# A nanobody against the succinyl-CoA synthetase alpha subunit

A tryptophan on a beta strand marks this site, which also takes in a neighbouring strand, a loop and a helix bearing both charged and nonpolar side chains. The target was the alpha subunit of succinyl-CoA synthetase from the DPANN group, possibly just one domain of it. All structures and binding effects described here were predicted by computation, and none was measured.

Target sequence: MITSYANYEWFLKEDLSKYAGKWLAIIDKKIIASSDTAEKAILEAKTKFPNKRPFITKVRDKLSIL

Starting nanobody: QVQLVESGGGLVQAGGSLRLSCAASGFTSDDLFFHWYRQAPGKEREWVAAILSTTGSTHYADSVKGRFTISRDNAKNTVYLQMNSLKPEDTAVYYCNVIDLSAGPIFPDYWGQGTQVTVSS

Predicted starting complex, target first:
Amino acid sequence: MITSYANYEWFLKEDLSKYAGKWLAIIDKKIIASSDTAEKAILEAKTKFPNKRPFITKVRDKLSIL
Amino acid sequence: QVQLVESGGGLVQAGGSLRLSCAASGFTSDDLFFHWYRQAPGKEREWVAAILSTTGSTHYADSVKGRFTISRDNAKNTVYLQMNSLKPEDTAVYYCNVIDLSAGPIFPDYWGQGTQVTVSS
């Protein structure tokens, strides 16, 4: 719980514009996977860190504002 | 109100089989990524298997490949974990977890209360 909240706060503060439209998996305030699909990002995180629960989110696509 | 209800746990001898169910209700989308996790006494919770509802794609942790099979009943929004060739090391509380991929931009997950699996030698 505390780790998920810390990852969320870190996510809100970071300049993640290069990941626009990407799915991210975040563990311990680090992006450990990014992908065009949630499935790939989540699976990469589980393969790399099978005992940790990644925080999953999608970076807002700049074009979706339009 | 979203609910996940696990069932099918119990006591089984090594080499035996069990089938767990996770019944999901209250979701408004079919874009769900179902996971099974487990937590043995004194250990961290670990990921076991996953199925993506939209494609049916399945994934397994190395420790369970070839022994466990995850599947989904599309009509009932119910996910199963068929556990074969059970070992004492598989003893744990098994949790159903769902990520609602339609819910962005932050994709919360939902957890069931868990079902106990005990494998005796």

Residues are numbered sequentially along each chain, not by an antibody scheme. At the start, the nanobody's CDR1 and CDR2 faced the target helix carrying Glu39, Ile42 and Leu43, while framework residues met Lys46. CDR3 reached across to the target's Tyr8, Trp23, Arg53 and Thr57. Each step mutated the best design so far and was compared with it.

## The helix face and the loop

Step 1 combined Phe33Leu in CDR1 with Leu52Phe in CDR2. Phe33 had rested against the target's Glu39 and Ile42, and Leu52 against Glu39. The pair was predicted to bind worse, and the model could not place it reliably. Either change might have spoiled the fit along the helix.

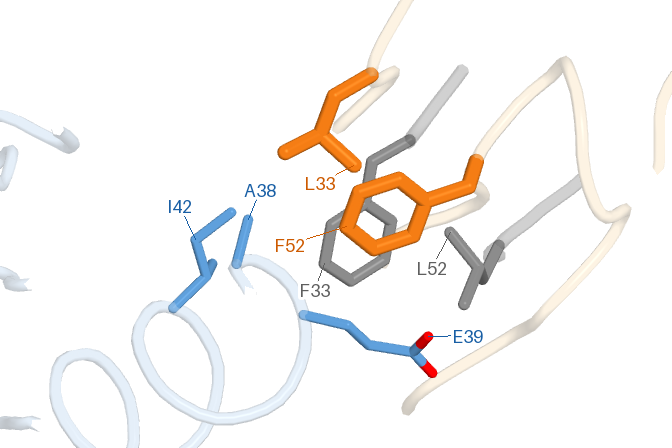
Phe33Leu and Leu52Phe near Ala38, Glu39 and Ile42, with old side chains in gray, new ones in orange and target residues in blue. Each close-up shows one of several predicted models, with close polar atoms joined by dashes; a bond that most other predictions lack is treated as absent in the text.

Step 2 made Asp109Tyr in CDR3, where the aspartate had formed a salt bridge with Arg53 in the target's loop. The variant was less likely to bind, by the model. No dependable pose emerged, perhaps because a bulky, neutral ring could not replace the charge pairing.

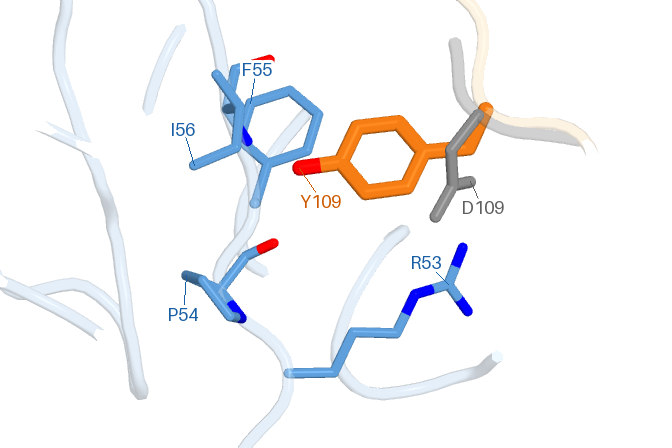
Asp109Tyr, laid onto the earlier pose, beside the target's Arg53, Pro54, Phe55 and Ile56.

In step 3, Asp109Ser put a small, polar residue in place of the same partner of Arg53. This was predicted to diminish binding, and the pose was again uncertain. With both a large and a small neutral residue faring worse, the lost negative charge seemed the likeliest cause.

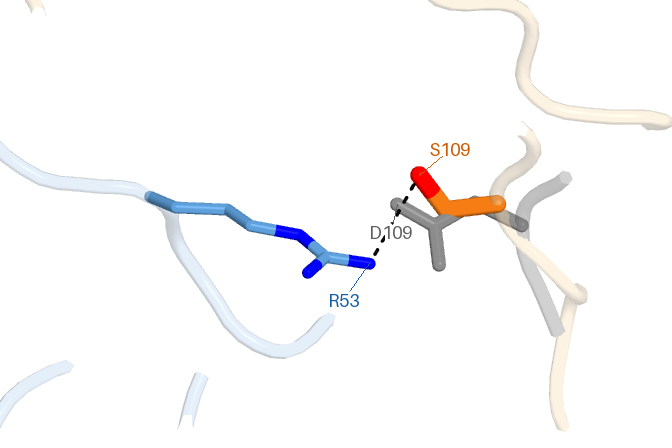
Asp109Ser next to the target's Arg53.

## The aromatic patch and the helix

Step 4 introduced Ile106Phe at a CDR3 position that had leaned on the target's Tyr8. Predicted binding stayed about the same. The new ring touched Phe55 as well as Tyr8, so there appeared to be room but no reward for filling it, and Ile106 stayed.

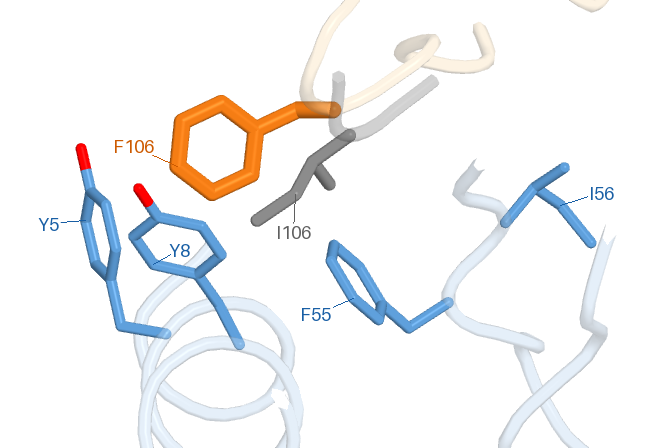
Ile106Phe among the target's Tyr5, Tyr8, Phe55 and Ile56, with the old binder laid onto the new pose.

Leu52Val, in step 5, shortened the CDR2 side chain lying against the target's Glu39. The nanobody was predicted to bind worse and had no clear placement. Valine may have been unable either to cover the glutamate's carbon chain or to hydrogen-bond with its tip.

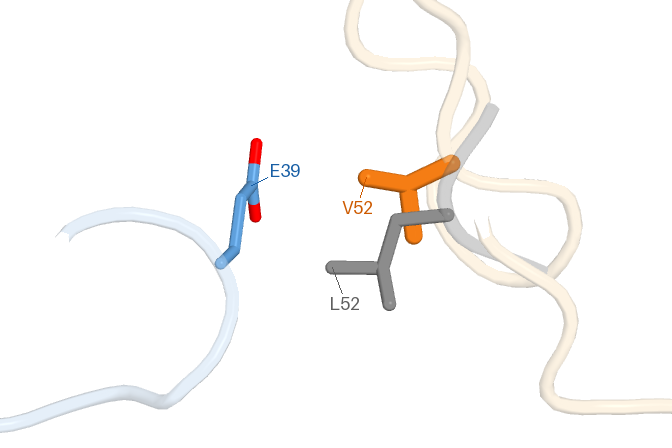
Leu52Val beside the target's Glu39.

Step 6 paired His59Tyr in CDR2 with Ile106Met in CDR3. His59 had hydrogen-bonded to the target's Glu39 and touched Leu43, while Ile106 had met Tyr8. By the model, binding became less likely. The pose was unresolved; a longer tyrosine might have disturbed the bond to Glu39, but its effect could not be separated from the methionine's.

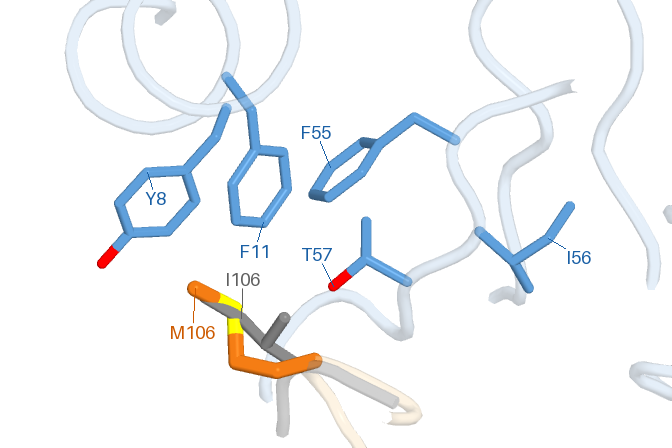
Ile106Met, laid onto the earlier pose, near the target's Tyr8, Phe11 and Phe55.

Step 7 joined Phe33Leu to Asp109Thr, altering the ring on the target's Glu39 and Ile42 and the salt bridge to Arg53. Together they were predicted to diminish binding, and no convincing complex formed. That fitted the earlier losses of charge at 109, though the leucine could also have contributed. The starting nanobody remained the best design so far.

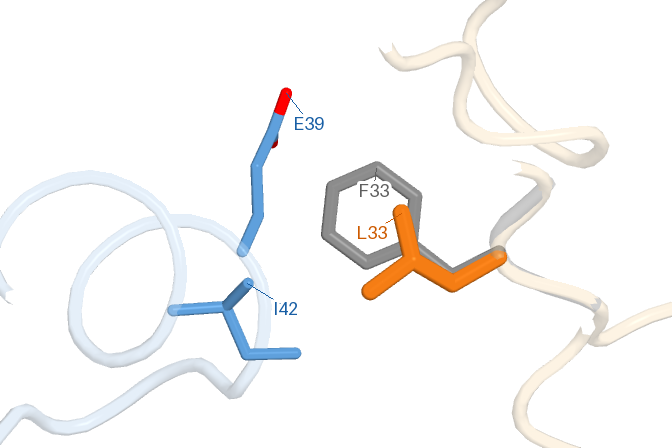
Phe33Leu, laid onto the earlier pose, by the target's Glu39 and Ile42.

## CDR3 along the strands

Step 8 made two CDR3 mutations, Ile99Trp and Phe107Leu. Ile99 had touched the target's Ile42, and Phe107 had lain against Trp23 and Thr57. This variant was predicted to bind better and became the best design so far. Trp99 reached Ile42, Pro54 and Ile56, while Leu107 met Trp23 and Ile56 and made a backbone-to-backbone hydrogen bond with Ile56. The binder's Leu101 lost touch with Ala38. CDR3 may have settled closer along the strand, although this step alone could not credit either mutation.

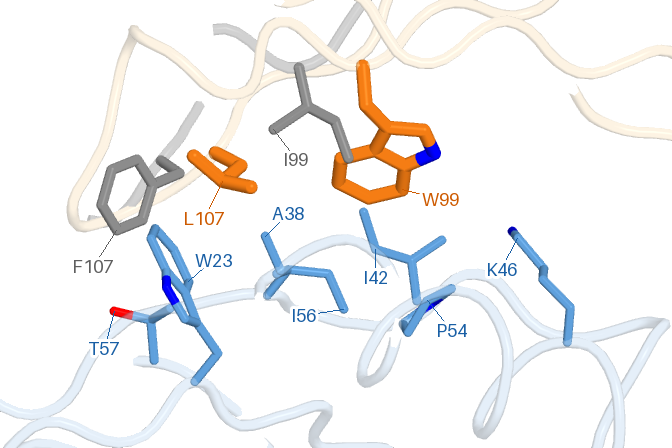
Ile99Trp and Phe107Leu among the target's Trp23, Ile42, Pro54, Ile56 and Thr57.

Step 9 tested Pro105Leu in CDR3, where the proline's backbone had hydrogen-bonded to the target's Thr57 and to the backbone of Lys58. Predicted binding was essentially unchanged. Leucine preserved those bonds and added contact with Lys58 and Arg60, suggesting that the main chain mattered more here than the side chain. Pro105 was retained.

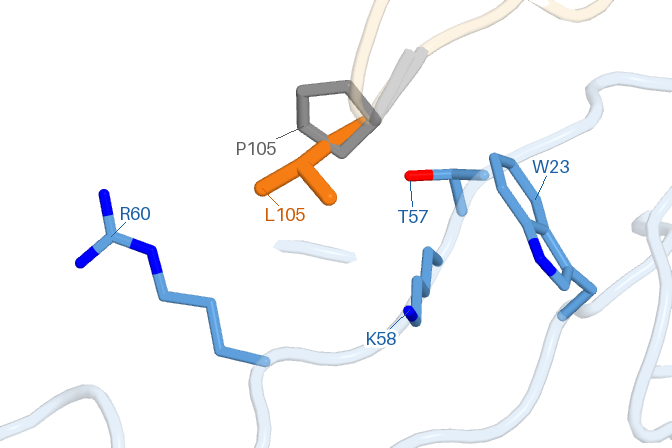
Pro105Leu near the target's Trp23, Thr57, Lys58 and Arg60.

## Nonpolar contacts on helix and strand

Step 10 made Phe33Leu on its own, removing a ring that by then lay across the target's Glu39, Ile42 and Leu43. The result was predicted to bind far worse, with no trustworthy pose. Leucine is also hydrophobic, so the helix probably needed the broad, flat surface of the ring.

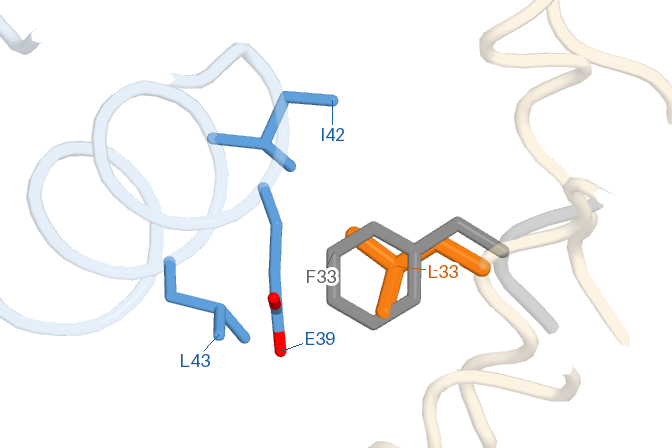
Phe33Leu against the target's Glu39, Ile42 and Leu43.

Step 11 brought Ile106His and Leu107Glu. Ile106 had contacted the target's Tyr8 and Phe55, and Leu107 had sat against Trp23 and Ile56, with a backbone bond to the latter. The variant was much less likely to bind, by the model, which could not settle on a placement. Burying a charged glutamate against nonpolar residues was a plausible cost, but the histidine's share was unknown.

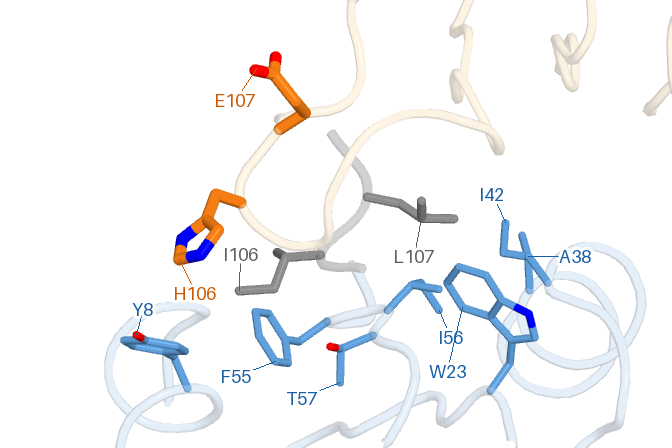
Ile106His and Leu107Glu, laid onto the earlier pose, near the target's Tyr8, Trp23, Phe55 and Ile56.

## Around the target's Ile42

Step 12 combined Leu52Ser with Trp99Val. Leu52 had rested on the target's Glu39, and Trp99 had spanned Ile42, Pro54 and Ile56. The variant was predicted to bind about as well as the best design so far and was not carried forward. Ser52 hydrogen-bonded to Glu39, as did the backbone of the binder's Ser53, and Leu101 also touched that glutamate. Val99 reached only Ile42. The polar bonds may have partly replaced the leucine's packing.

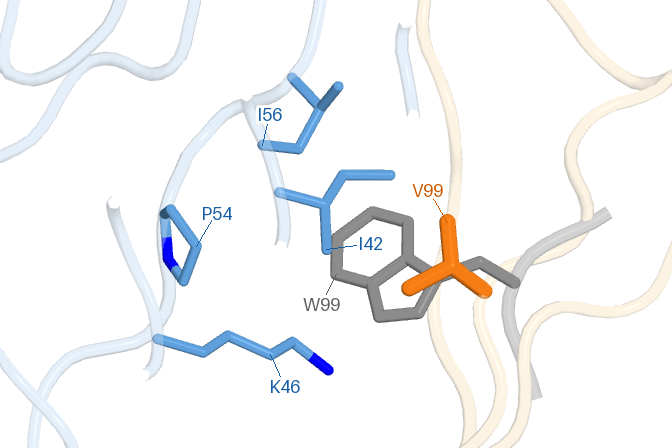
Trp99Val near the target's Ile42, Lys46, Pro54 and Ile56.

Step 13 applied Trp99Val alone, again removing the ring that had spanned Ile42, Pro54 and Ile56. It was predicted to boost binding, and this became the best design so far. Val99 kept only Ile42, but the framework engaged the target's loop: the binder's Tyr37 met Pro50, and Arg45 hydrogen-bonded to the Pro50 backbone and, through its own backbone, to Asn51. The smaller residue may have let the framework approach more closely. In hindsight, Leu52Ser had probably offset this benefit in step 12.

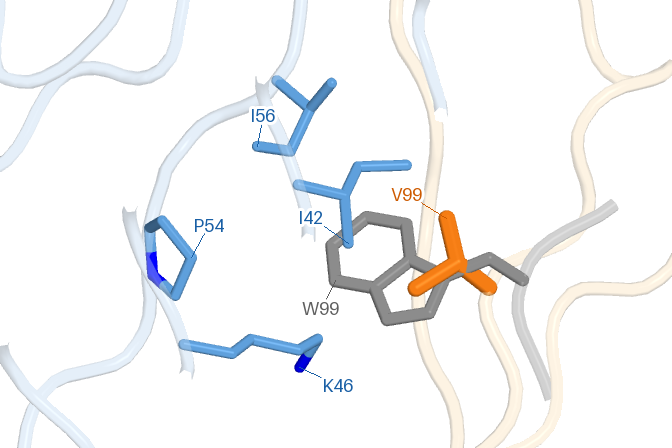
Trp99Val with the target's Ile42, Lys46, Pro54 and Ile56.

## The aromatic patch and CDR1

In step 14, Ile106Val trimmed the side chain touching the target's Tyr8 and Phe55. The model found binding about equally likely. Valine held Phe55 and gave up Tyr8, so the tyrosine contact appeared dispensable. Ile106 was kept.

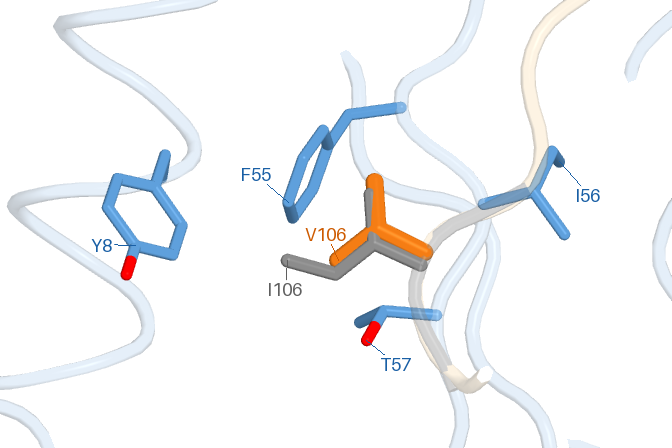
Ile106Val beside the target's Tyr8, Phe55, Ile56 and Thr57.

Step 15 made Phe33Tyr together with Thr55Ser in CDR2. Phe33 had covered the target's Glu39 and Ile42, whereas the binder's Thr55 had no lasting contact. Predicted binding hardly moved, and neither mutation was adopted. Tyr33 covered the same residues and Ser55 stayed clear of the target, while the binder's Ser57 and His59 lost their hydrogen bonds to Glu39. Keeping an aromatic ring may have mattered more than keeping those bonds.

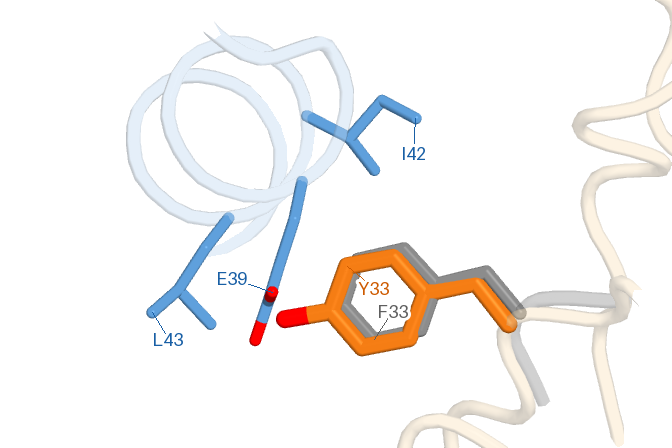
Phe33Tyr against the target's Glu39, Ile42 and Leu43.

Step 16 tried Ile106Thr, placing a hydroxyl where isoleucine had met the target's Tyr8 and Phe55. The variant was predicted to bind much as before and was set aside. Threonine touched Phe55 and hydrogen-bonded to Thr57, so this position seemed to accept modest polarity.

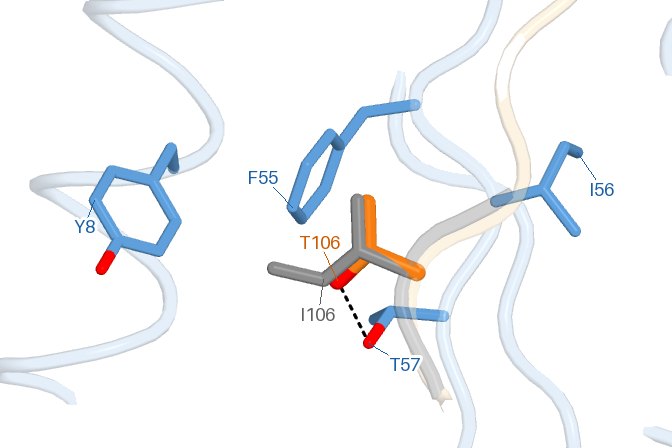
Ile106Thr near the target's Tyr8, Phe55, Ile56 and Thr57.

Phe33Val, in step 17, put a short, branched side chain where the ring had covered the target's Glu39 and Ile42. It was predicted to diminish binding sharply, and no reliable pose was found. Like leucine, valine probably left too much of the helix uncovered.

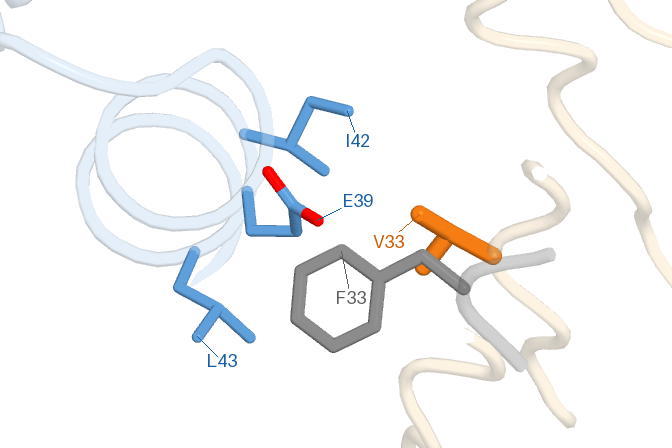
Phe33Val facing the target's Glu39, Ile42 and Leu43.

## Beside the target's Trp23

Step 18, Leu107Phe, restored the starting residue where leucine had touched the target's Trp23 and Ile56 and bonded to the Ile56 backbone. The reversion was predicted to bind worse. Phe107 contacted Trp23, Ile56 and Thr57, and the binder's Leu101 regained Ala38, but the backbone bonds from 107 to Ile56 and from Pro105 to Lys58 disappeared. The larger ring apparently held CDR3 away from the strand, which supported a role for Phe107Leu in step 8.

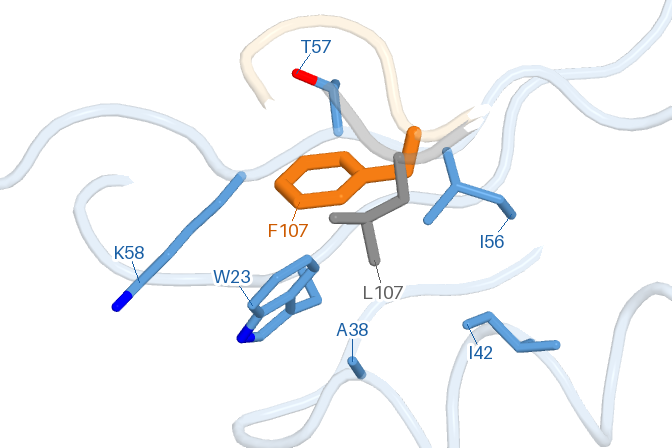
Leu107Phe among the target's Trp23, Ile56, Thr57 and Lys58.

## The whole interface

The best design overall came from step 13 and differed from the start by Ile99Val and Phe107Leu. It was predicted to bind far better than the starting nanobody, with moderate confidence in the modelled interface.

Final nanobody: QVQLVESGGGLVQAGGSLRLSCAASGFTSDDLFFHWYRQAPGKEREWVAAILSTTGSTHYADSVKGRFTISRDNAKNTVYLQMNSLKPEDTAVYYCNVVDLSAGPILPDYWGQGTQVTVSS

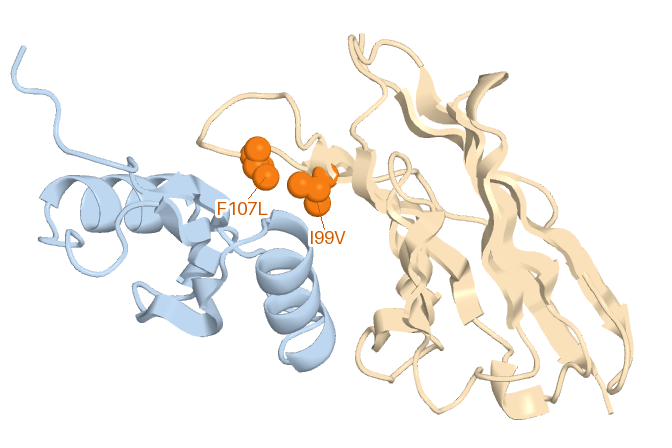
The final complex, with the target in pale blue, the binder in pale orange and the side chains that differ from the start as orange spheres.

On the target's helix, the predictions favored an aromatic ring at binder position 33 over Glu39 and Ile42, with leucine at 52 and histidine at 59 alongside. Valine was preferred to tryptophan at 99, apparently letting the framework reach Pro50 and Asn51. Along the strands, they favored leucine at 107 against Trp23 and Ile56, with the CDR3 backbone bonded to Ile56 and Lys58. They also favored the negative charge of Asp109, which in the final model paired with both Lys46 and Arg53.

Positions 105 and 106 tolerated several substitutions without a predicted gain. The changes to avoid, by the model, were leucine or valine at 33, valine at 52, a neutral residue at 109, phenylalanine at 107, and histidine at 106 combined with glutamate at 107. Across these steps, a close fit of the backbone seemed to count for more than extra side-chain contact.